# Minibinder replacements against a YbaK/EbsC family protein

The target is a YbaK/EbsC family protein from Edaphovirga cremea.

Target sequence: MNNDSVHTKIRNLLDLHDIKYQTLHHESVGKSDEVAKARGTRLEQGAKALLCFNGEKYLLAILPANKKLDFKALAAATGGKRVSLADRGKTEEITGCVIGSIPPFTFNPCIELVVDPSILELDEIAFNAGRLDCSIVMKRIDYEKIIRKSGTRLLPITKESHDERGENGTPA

Starting binder sequence: PSPEEIVRELLEILLEAKREGNQNLANAALYALYKIADDGNEEAKKIIKEYFRKGILAQYLFLFASVFDTQEERREYARAQ

Co-folded model of the target and the binder:
């Protein structure tokens, strides 16, 4: 029985890759615009994670926080099945994270990580690191190294969104 | 069969399934290994680390990062890569 928190698992993974990162402690917030303010980072450098379900398997979609998930594009790219956000309770159960604290990694083999290529246009990515009050900022090239070594699919799954509070339906 | 023999067999099944493109079998073997390691089985963790140190399981490091129990072990692994 492994009792490591998701936050601990992230730090362990980064240590195993000899990756340097910045840890930011802030007030407990989960919405993308609020957490960007709390971190002092730009909204677009936030990497948000959305757990989706296609009727058969779970997909963790990773995209810049200033963009919206294109559910039809995700469905088409993963076999044409209809895709929706996973249930809130199920999401927290299988990720081990409260909504808004899910990092851009999976530690569960039943979840496939899918990353939008626009993440690779950033210099740094910022994300809540398994906790609503703790974020990590790391170089995108280091994140890219991890996901490429794992064989993670890079799929164009986003569309533009408004950068106004409360208008998009995408949690952080 | 001993726990060690079971873990080694699962690892070989995973690797053969990956080479053959049998994704369902690869996923099943991977899940079994993940559960055994997640349960804290020390023999399983030892063998899984052996395979990682040989460079055999690199693509799965994100699932098994916690088998390396200490920061010192993680540093040693990173430096050897």
């Amino acid at each position: 029985m492994n009792n490591d928190s998701v936050h601990t698992k992230i730090r362990n993974l980064l240590d195993l890759h000899d990756i340097k990162y910045q840890t930011l402690h802030h007030e407990s917030v989960g919405k993308s615009d609020e957490v960007a303010k709390a971190r002092g980072t730009r909204l677009e450098q936030g990497a948000k994670a959305l757990l989706c379900f296609n009727g058969e398997k779970y997909l963790l979609a990773i995209l810049p926080a200033n963009k919206k998930l294109d559910f039809k594009a995700l469905a088409a790219a993963t076999g044409g099945k209809r895709v929706s956000l996973a249930d809130r309770g199920k999401t927290e159960e299988i990720t081990g994270c409260v909504i808004g604290s899910i990092p851009p990694f999976t530690f569960n083999p039943c979840i496939e990580l899918v990353v939008d290529p626009s993440i690779l246009e950033l210099d740094e990515i910022a994300f809540n690191a398994g906790r609503l009050d703790c974020s990590i900022v790391m170089k995108r090239i280091d994140y890219e190294k991890i996901i490429r070594k794992s064989g993670t699919r890079l799929l164009p799954i986003t569309k533009e969104s408004h950068d106004e509070r409360g208008e998009n339906g995408t949690p952080a | 069969p001993s726990p060690e023999e079971i873990v080694r067999e699962l690892l070989e099944i995973l690797l053969e399934a990956k080479r053959e493109g049998n994704q369902n079998l690869a996923n099943a073997a991977l899940y079994a290994l993940y559960k055994i390691a997640d349960d804290g089985n020390e023999e399983a963790k030892k063998i899984i680390k052996e395979y990682f140190r040989k460079g055999i399981l690199a693509q799965y490091l994100f699932l098994f990062a916690s088998v390396f129990d200490t920061q010192e072990e993680r540093r040693e692994y990173a430096r050897a890569q």

Every structure described here, and every rise, fall or lack of change in binding, is a computed estimate rather than a measurement.

## Step 1: R74E

Problem: The starting binder is the first template, meaning the best design so far. What does the replacement R74E do in its fifth helix?

Solution: Computed binding goes down sharply. Arg74 hydrogen-bonds to the target's Asn12, forms a salt bridge with Asp15 and rests against Leu16. With glutamate, no reliable complex is predicted. Losing arginine's reach and hydrogen-bond donors is a likely cause, and a negative charge near Asp15 may add to it.

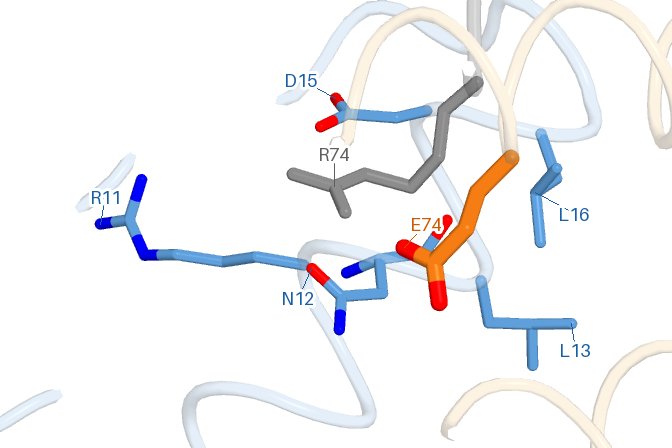
R74E laid onto the template's pose, with the old side chain gray, the new one orange and target residues, including Asn12, Asp15 and Leu16, blue. Only one of the repeated predictions is pictured each time, with dashes for its possible hydrogen bonds; some don't hold up in repeat predictions, and the text doesn't count them.

## Step 2: D39I and F62H

Problem: What follows from combining D39I in the binder's second helix with F62H in its fourth?

Solution: Computed binding goes up, and this design becomes the template. Ile39 keeps the backbone hydrogen bond that Asp39 makes with the target's Met1. His62, like phenylalanine, lies against the target's Leu13 and Thr106, but no longer reaches Ser150. The binder's Leu30 also meets the target's Pro109. A smaller, more polar ring may suit this partly polar spot, though this step cannot separate the two replacements.

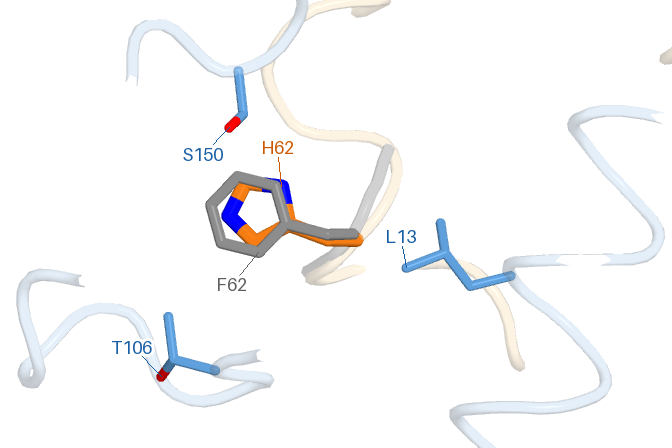
F62H with target residues Leu13, Thr106 and Ser150.

## Step 3: G40H and R74Y

Problem: How does the binder fare with G40H, in the loop after its second helix, together with R74Y?

Solution: There is a large drop in computed binding, and the template stays. Gly40 only grazes the target's Met1 and Asn2, whereas Arg74 engages Asn12, Asp15 and Leu16. The variant has no trustworthy pose. Removing arginine is the likelier cause, but histidine might also strain the loop.

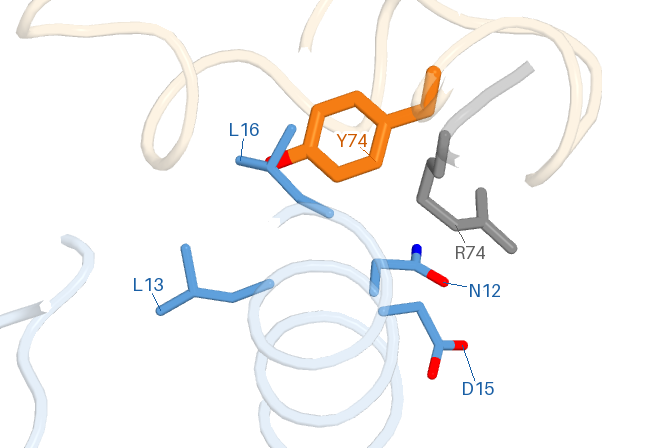
R74Y with target residues Asn12, Leu13, Asp15 and Leu16.

## Step 4: I39D

Problem: What happens when I39D restores the binder's original aspartate?

Solution: Computed binding stays about level, so the template keeps Ile39. The backbone hydrogen bond to the target's Met1 fades to a marginal touch, at little apparent cost. Since His62 is still present, this points to F62H as the source of the gain in step 2.

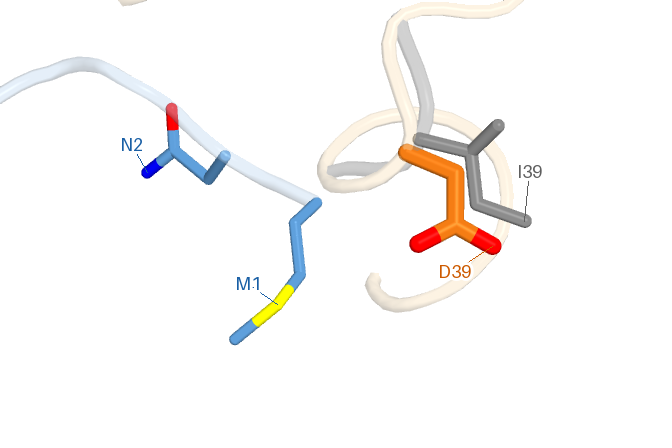
I39D with target residues Met1 and Asn2.

## Step 5: A65V

Problem: What does A65V do in the binder's fourth helix?

Solution: It sends computed binding up, and Val65 joins the template. Ala65 touches only the target's Asn12, while valine also reaches Leu13, Leu16 and Phe107. Its extra methyl groups probably fill space against this hydrophobic patch. The gain comes even though the binder's Leu30 leaves Pro109, Tyr34 loses its hydrogen bond to the Phe107 backbone, and Arg74 loses its salt bridge with Asp15.

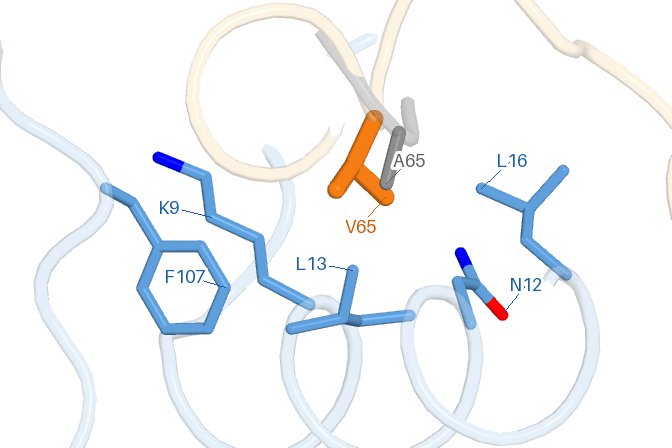
A65V with target residues Asn12, Leu13, Leu16 and Phe107.

## Step 6: R74Y

Problem: What is the effect of R74Y alone on the new template?

Solution: Computed binding goes far down, and the replacement is dropped. Even without its salt bridge, Arg74 hydrogen-bonds to the target's Asn12 and lies along Asp15 and Leu16. Tyrosine yields no dependable complex, perhaps because a rigid ring cannot follow the path of arginine's flexible chain.

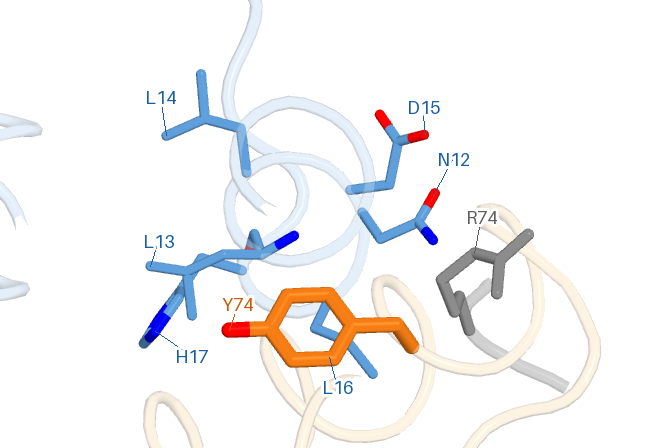
R74Y laid onto the template's pose, with target residues including Asn12, Asp15 and Leu16.

## Step 7: L61M and H62I

Problem: What comes of the neighboring replacements L61M and H62I in the binder's fourth helix?

Solution: The pair takes computed binding down steeply and is not kept. Met61 retains leucine's contacts with the target's Leu16 and His17 but loses Leu13. Ile62 stays on Leu13 and trades Thr106 for Phe107 and Ile146.

Elsewhere, the binder's Tyr31 meets Pro109, Val65 meets Lys9 and Ser66 hydrogen-bonds to Asp4, while Leu63 leaves Asn108 and Arg74 leaves Asp15. Side-chain shape may matter more here than added hydrophobicity, but neither replacement can be blamed alone.

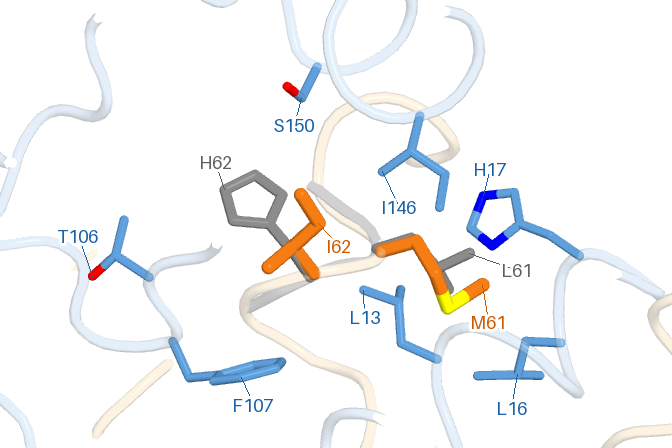
H62I and L61M with target residues including Leu13, Leu16, His17, Thr106, Phe107 and Ile146.

## Step 8: D38E and L63I

Problem: How do D38E in the binder's second helix and L63I in its fourth act together?

Solution: Computed binding hardly moves, and the template is unchanged. Asp38 just brushes the target's Asn2, whereas Glu38 rests against it and forms a hydrogen bond involving the backbone. Ile63 keeps leucine's contacts with the target's Asn108 and Pro109 but loses Phe107, and the binder's Leu30 regains Pro109. These shifts may cancel, or each may matter little.

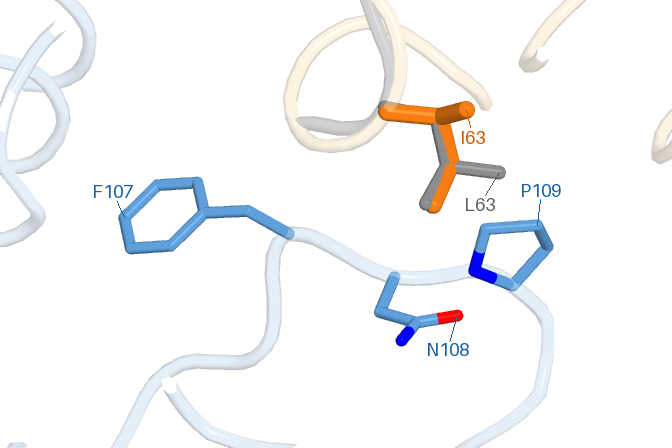
L63I with target residues Phe107, Asn108 and Pro109.

## Step 9: R74A

Problem: What happens when R74A trims the binder's arginine to a methyl group?

Solution: Down goes computed binding, by a wide margin, so Arg74 stays. Alanine cannot supply the hydrogen bond to the target's Asn12 or span Asp15 and Leu16, and no convincing pose emerges. Because alanine adds neither bulk nor negative charge, the result suggests that arginine's own interactions are what matter.

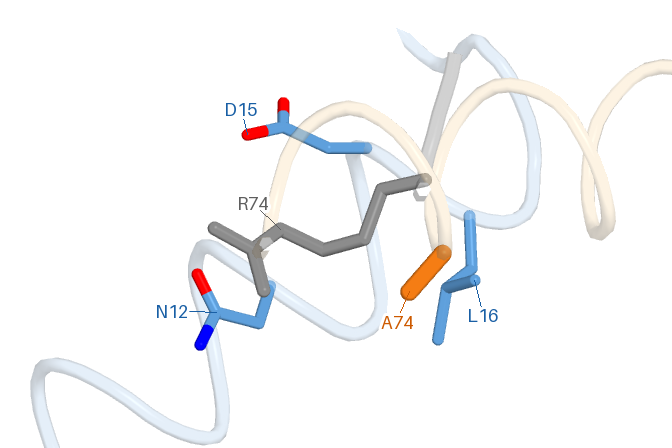
R74A laid onto the template's pose, with target residues Asn12, Asp15 and Leu16.

## Step 10: Y31H and R74Y

Problem: What results from pairing Y31H, in the binder's second helix, with R74Y?

Solution: Computed binding again goes down heavily, and neither replacement is kept. In the template, Tyr31 leans on the target's Cys110 and Arg74 bonds to Asn12, but the variant cannot be placed with confidence. R74Y does this by itself in step 6, so the effect of His31 remains unknown.

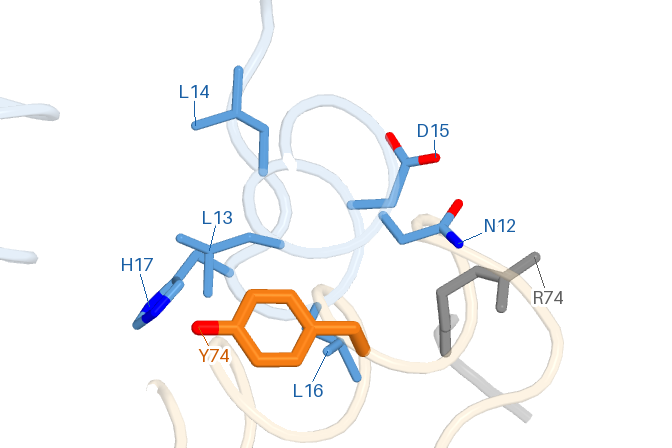
R74Y laid onto the template's pose, with target residues including Asn12, Asp15 and Leu16.

## Step 11: Y34A

Problem: How does the binder's second helix respond to Y34A?

Solution: Computed binding goes down, and the template keeps tyrosine. Tyr34 covers Asn108 and Pro109 in a target loop, while alanine makes no lasting contact. The binder's Leu30 and Tyr31 now touch Pro109, but Tyr31 leaves Cys110, Val65 leaves Phe107 and Arg74 loses its hydrogen bond to Asn12. Aromatic rings often sit well on proline, and this one may steady the wider interface.

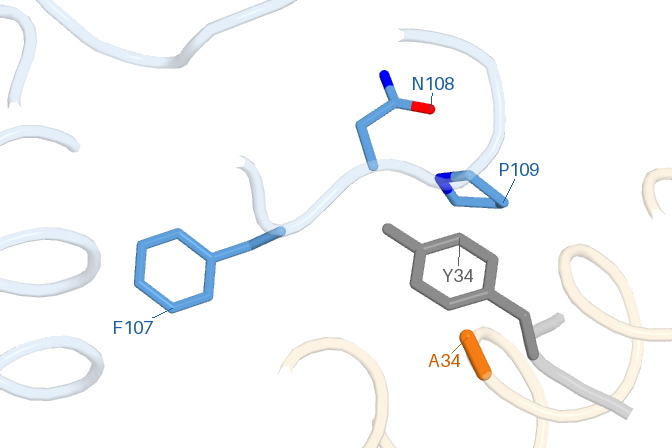
Y34A with target residues Phe107, Asn108 and Pro109.

## Step 12: F68I

Problem: What does F68I do in the loop between the binder's fourth and fifth helices?

Solution: It brings computed binding far down and is set aside. Phe68 rests on the target's Leu16, and with isoleucine no reliable complex is found. That contact alone does not explain so large an effect. The ring may also support the binder's loop in a way that a shorter, branched side chain cannot.

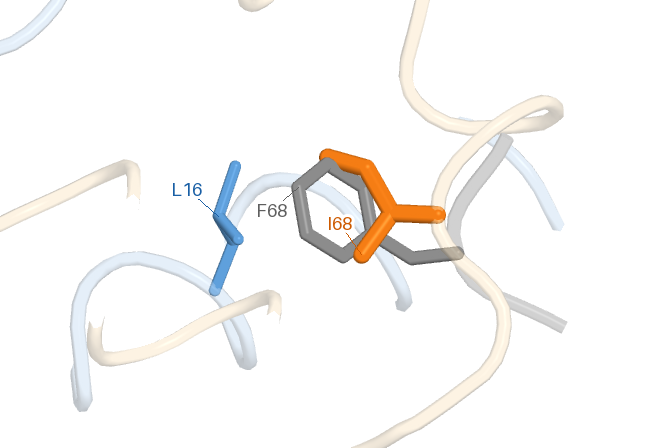
F68I with target residue Leu16.

## Step 13: Y31F and D38E

Problem: What is the effect of Y31F and D38E, both in the binder's second helix?

Solution: Computed binding is essentially unchanged, so the template stands. Phe31 touches the target's Cys110 just as tyrosine does, suggesting that the hydroxyl is dispensable. Where Asp38 grazes the target's Asn2, Glu38 also skims Met1 and Lys9. The binder's Tyr34 recovers its hydrogen bond to the Phe107 backbone, with no evident benefit.

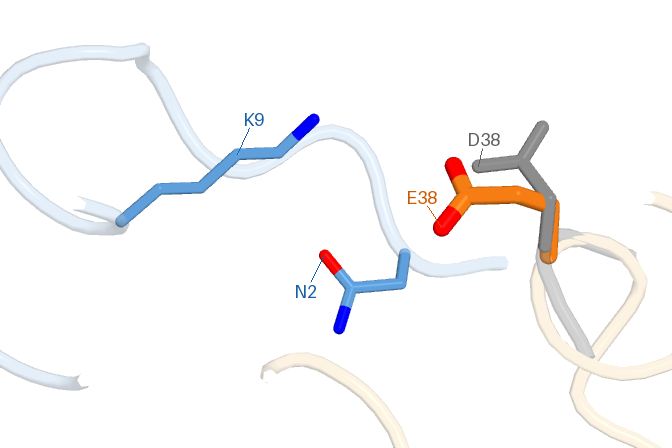
D38E with target residues Asn2 and Lys9.

## Step 14: A58R and L63Q

Problem: How does the design fare with A58R, in the loop before the binder's fourth helix, plus L63Q?

Solution: A steep fall in computed binding follows, and both replacements are discarded. In the template, Ala58 touches the target's Lys149, and Leu63 lies against Phe107, Asn108 and Pro109. The variant has no credible pose. Arginine could crowd or repel Lys149, and polar glutamine could suit the largely hydrophobic loop poorly, so either may be responsible.

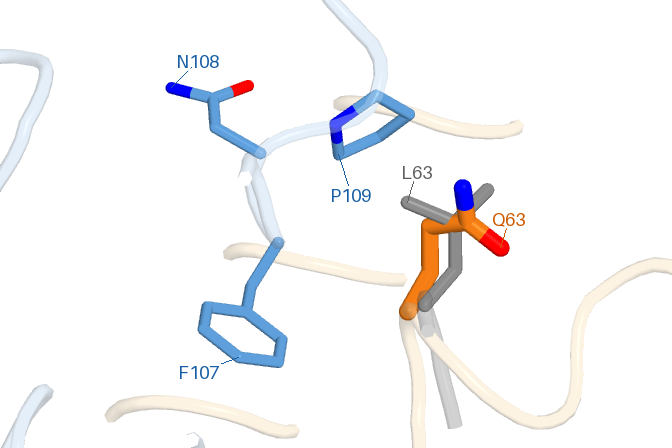
L63Q with target residues Phe107, Asn108 and Pro109.

## Step 15: Q71T and R74L

Problem: What happens with Q71T and R74L together in the binder's fifth helix?

Solution: Computed binding goes down a long way, leaving the template in place. Gln71 hydrogen-bonds to the target's Asp15 and Arg74 to Asn12, and without them the complex cannot be modelled reliably. Leucine's inability to bond to Asn12 fits the other results at position 74, although Thr71 may contribute.

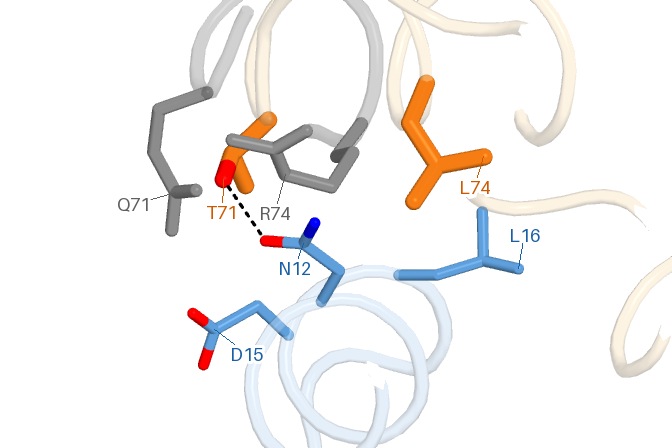
R74L and Q71T with target residues Asn12, Asp15 and Leu16.

## Step 16: L61D and H62F

Problem: What follows when L61D accompanies H62F, which restores the binder's original phenylalanine?

Solution: Computed binding goes down markedly, and the pair is not adopted. Asp61 stays against the target's Leu16, hydrogen-bonds to His17 and forms a salt bridge with Lys149, but gives up Leu13. Phe62 keeps the target's Leu13 and Thr106 and regains Ser150.

The binder's Tyr31 reaches Pro109, but Leu63 and Val65 both leave Phe107, and Arg74 loses its hydrogen bond to Asn12. The new polar bonds may not repay the cost of placing a charge among leucines. Undoing F62H probably contributes too.

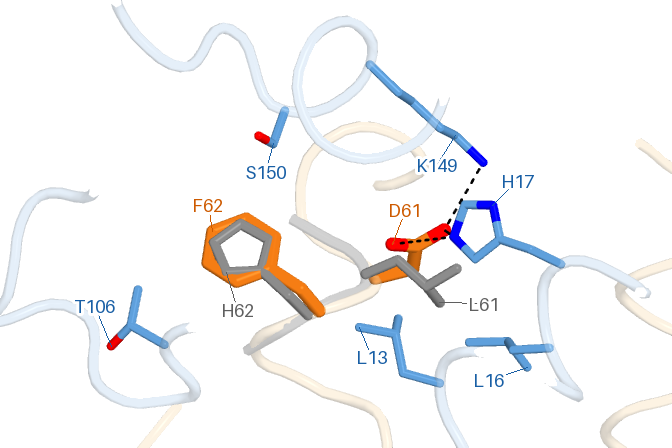
L61D and H62F with target residues Leu13, Leu16, His17, Thr106, Lys149 and Ser150.

## Step 17: Q71L

Problem: What does Q71L do in the binder's fifth helix?

Solution: Computed binding holds roughly steady, and the template keeps Gln71. Leucine still touches the target's Asp15 but cannot make glutamine's hydrogen bond to it. The binder's Arg74 regains its salt bridge with Asp15, which may compensate.

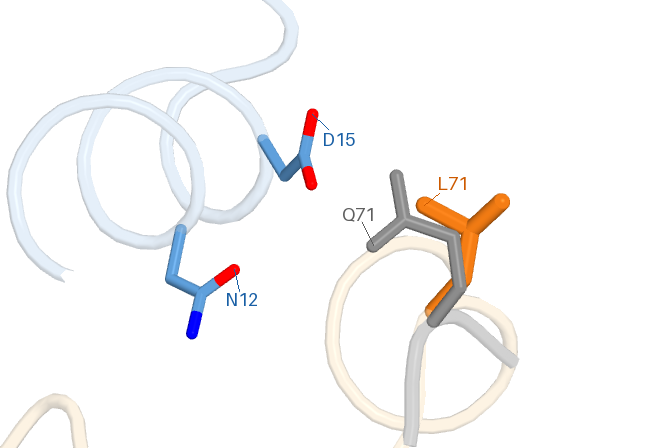
Q71L with target residues Asn12 and Asp15.

## The resulting design

The best design overall is the template from step 5, carrying D39I, F62H and A65V. Its computed binding is far above that of the starting binder, and its interface is predicted with confidence.

Final binder sequence: PSPEEIVRELLEILLEAKREGNQNLANAALYALYKIADIGNEEAKKIIKEYFRKGILAQYLHLFVSVFDTQEERREYARAQ

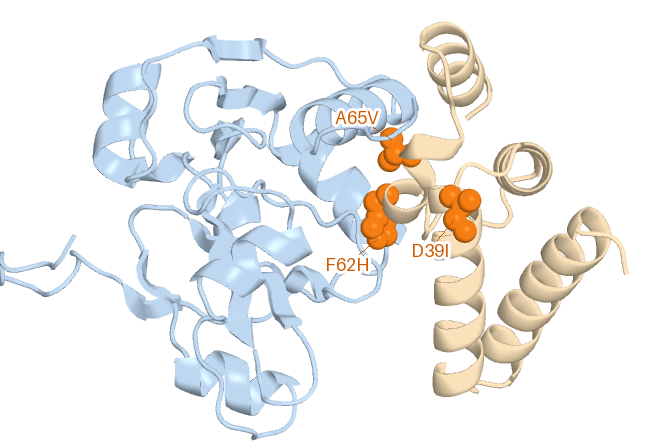
The whole final complex, with the target pale blue, the binder pale orange and the side chains from D39I, F62H and A65V as orange spheres.

## What this target wants from a binder

The predictions favor close hydrophobic packing around the target's Leu13, Leu16 and Phe107. The binder supplies it with Leu61, Val65 and Phe68, joined on Leu16 by Tyr77 and Ala78, which are never varied. Valine does better than alanine at position 65, and histidine appears preferable to phenylalanine at position 62, beside the target's Thr106.

Along the target's loop from Phe107 to Cys110, they favor an aromatic ring at binder position 34 and seemingly a nonpolar side chain at 63. They strongly favor the binder's Arg74, which bonds to Asn12 and lies across Asp15 and Leu16 even without a salt bridge. Binder positions 38, 39 and 71 tolerate some change, as does 31 when it takes phenylalanine.

The predictions argue against replacing Arg74, exchanging Phe68 for isoleucine or trimming Tyr34 to alanine. They also disfavor the tested pairs that put methionine or aspartate at position 61, or arginine at 58 with glutamine at 63, though those replacements are never tried singly. An added hydrogen bond or salt bridge is no guarantee of better computed binding, particularly when hydrophobic packing is lost along the way.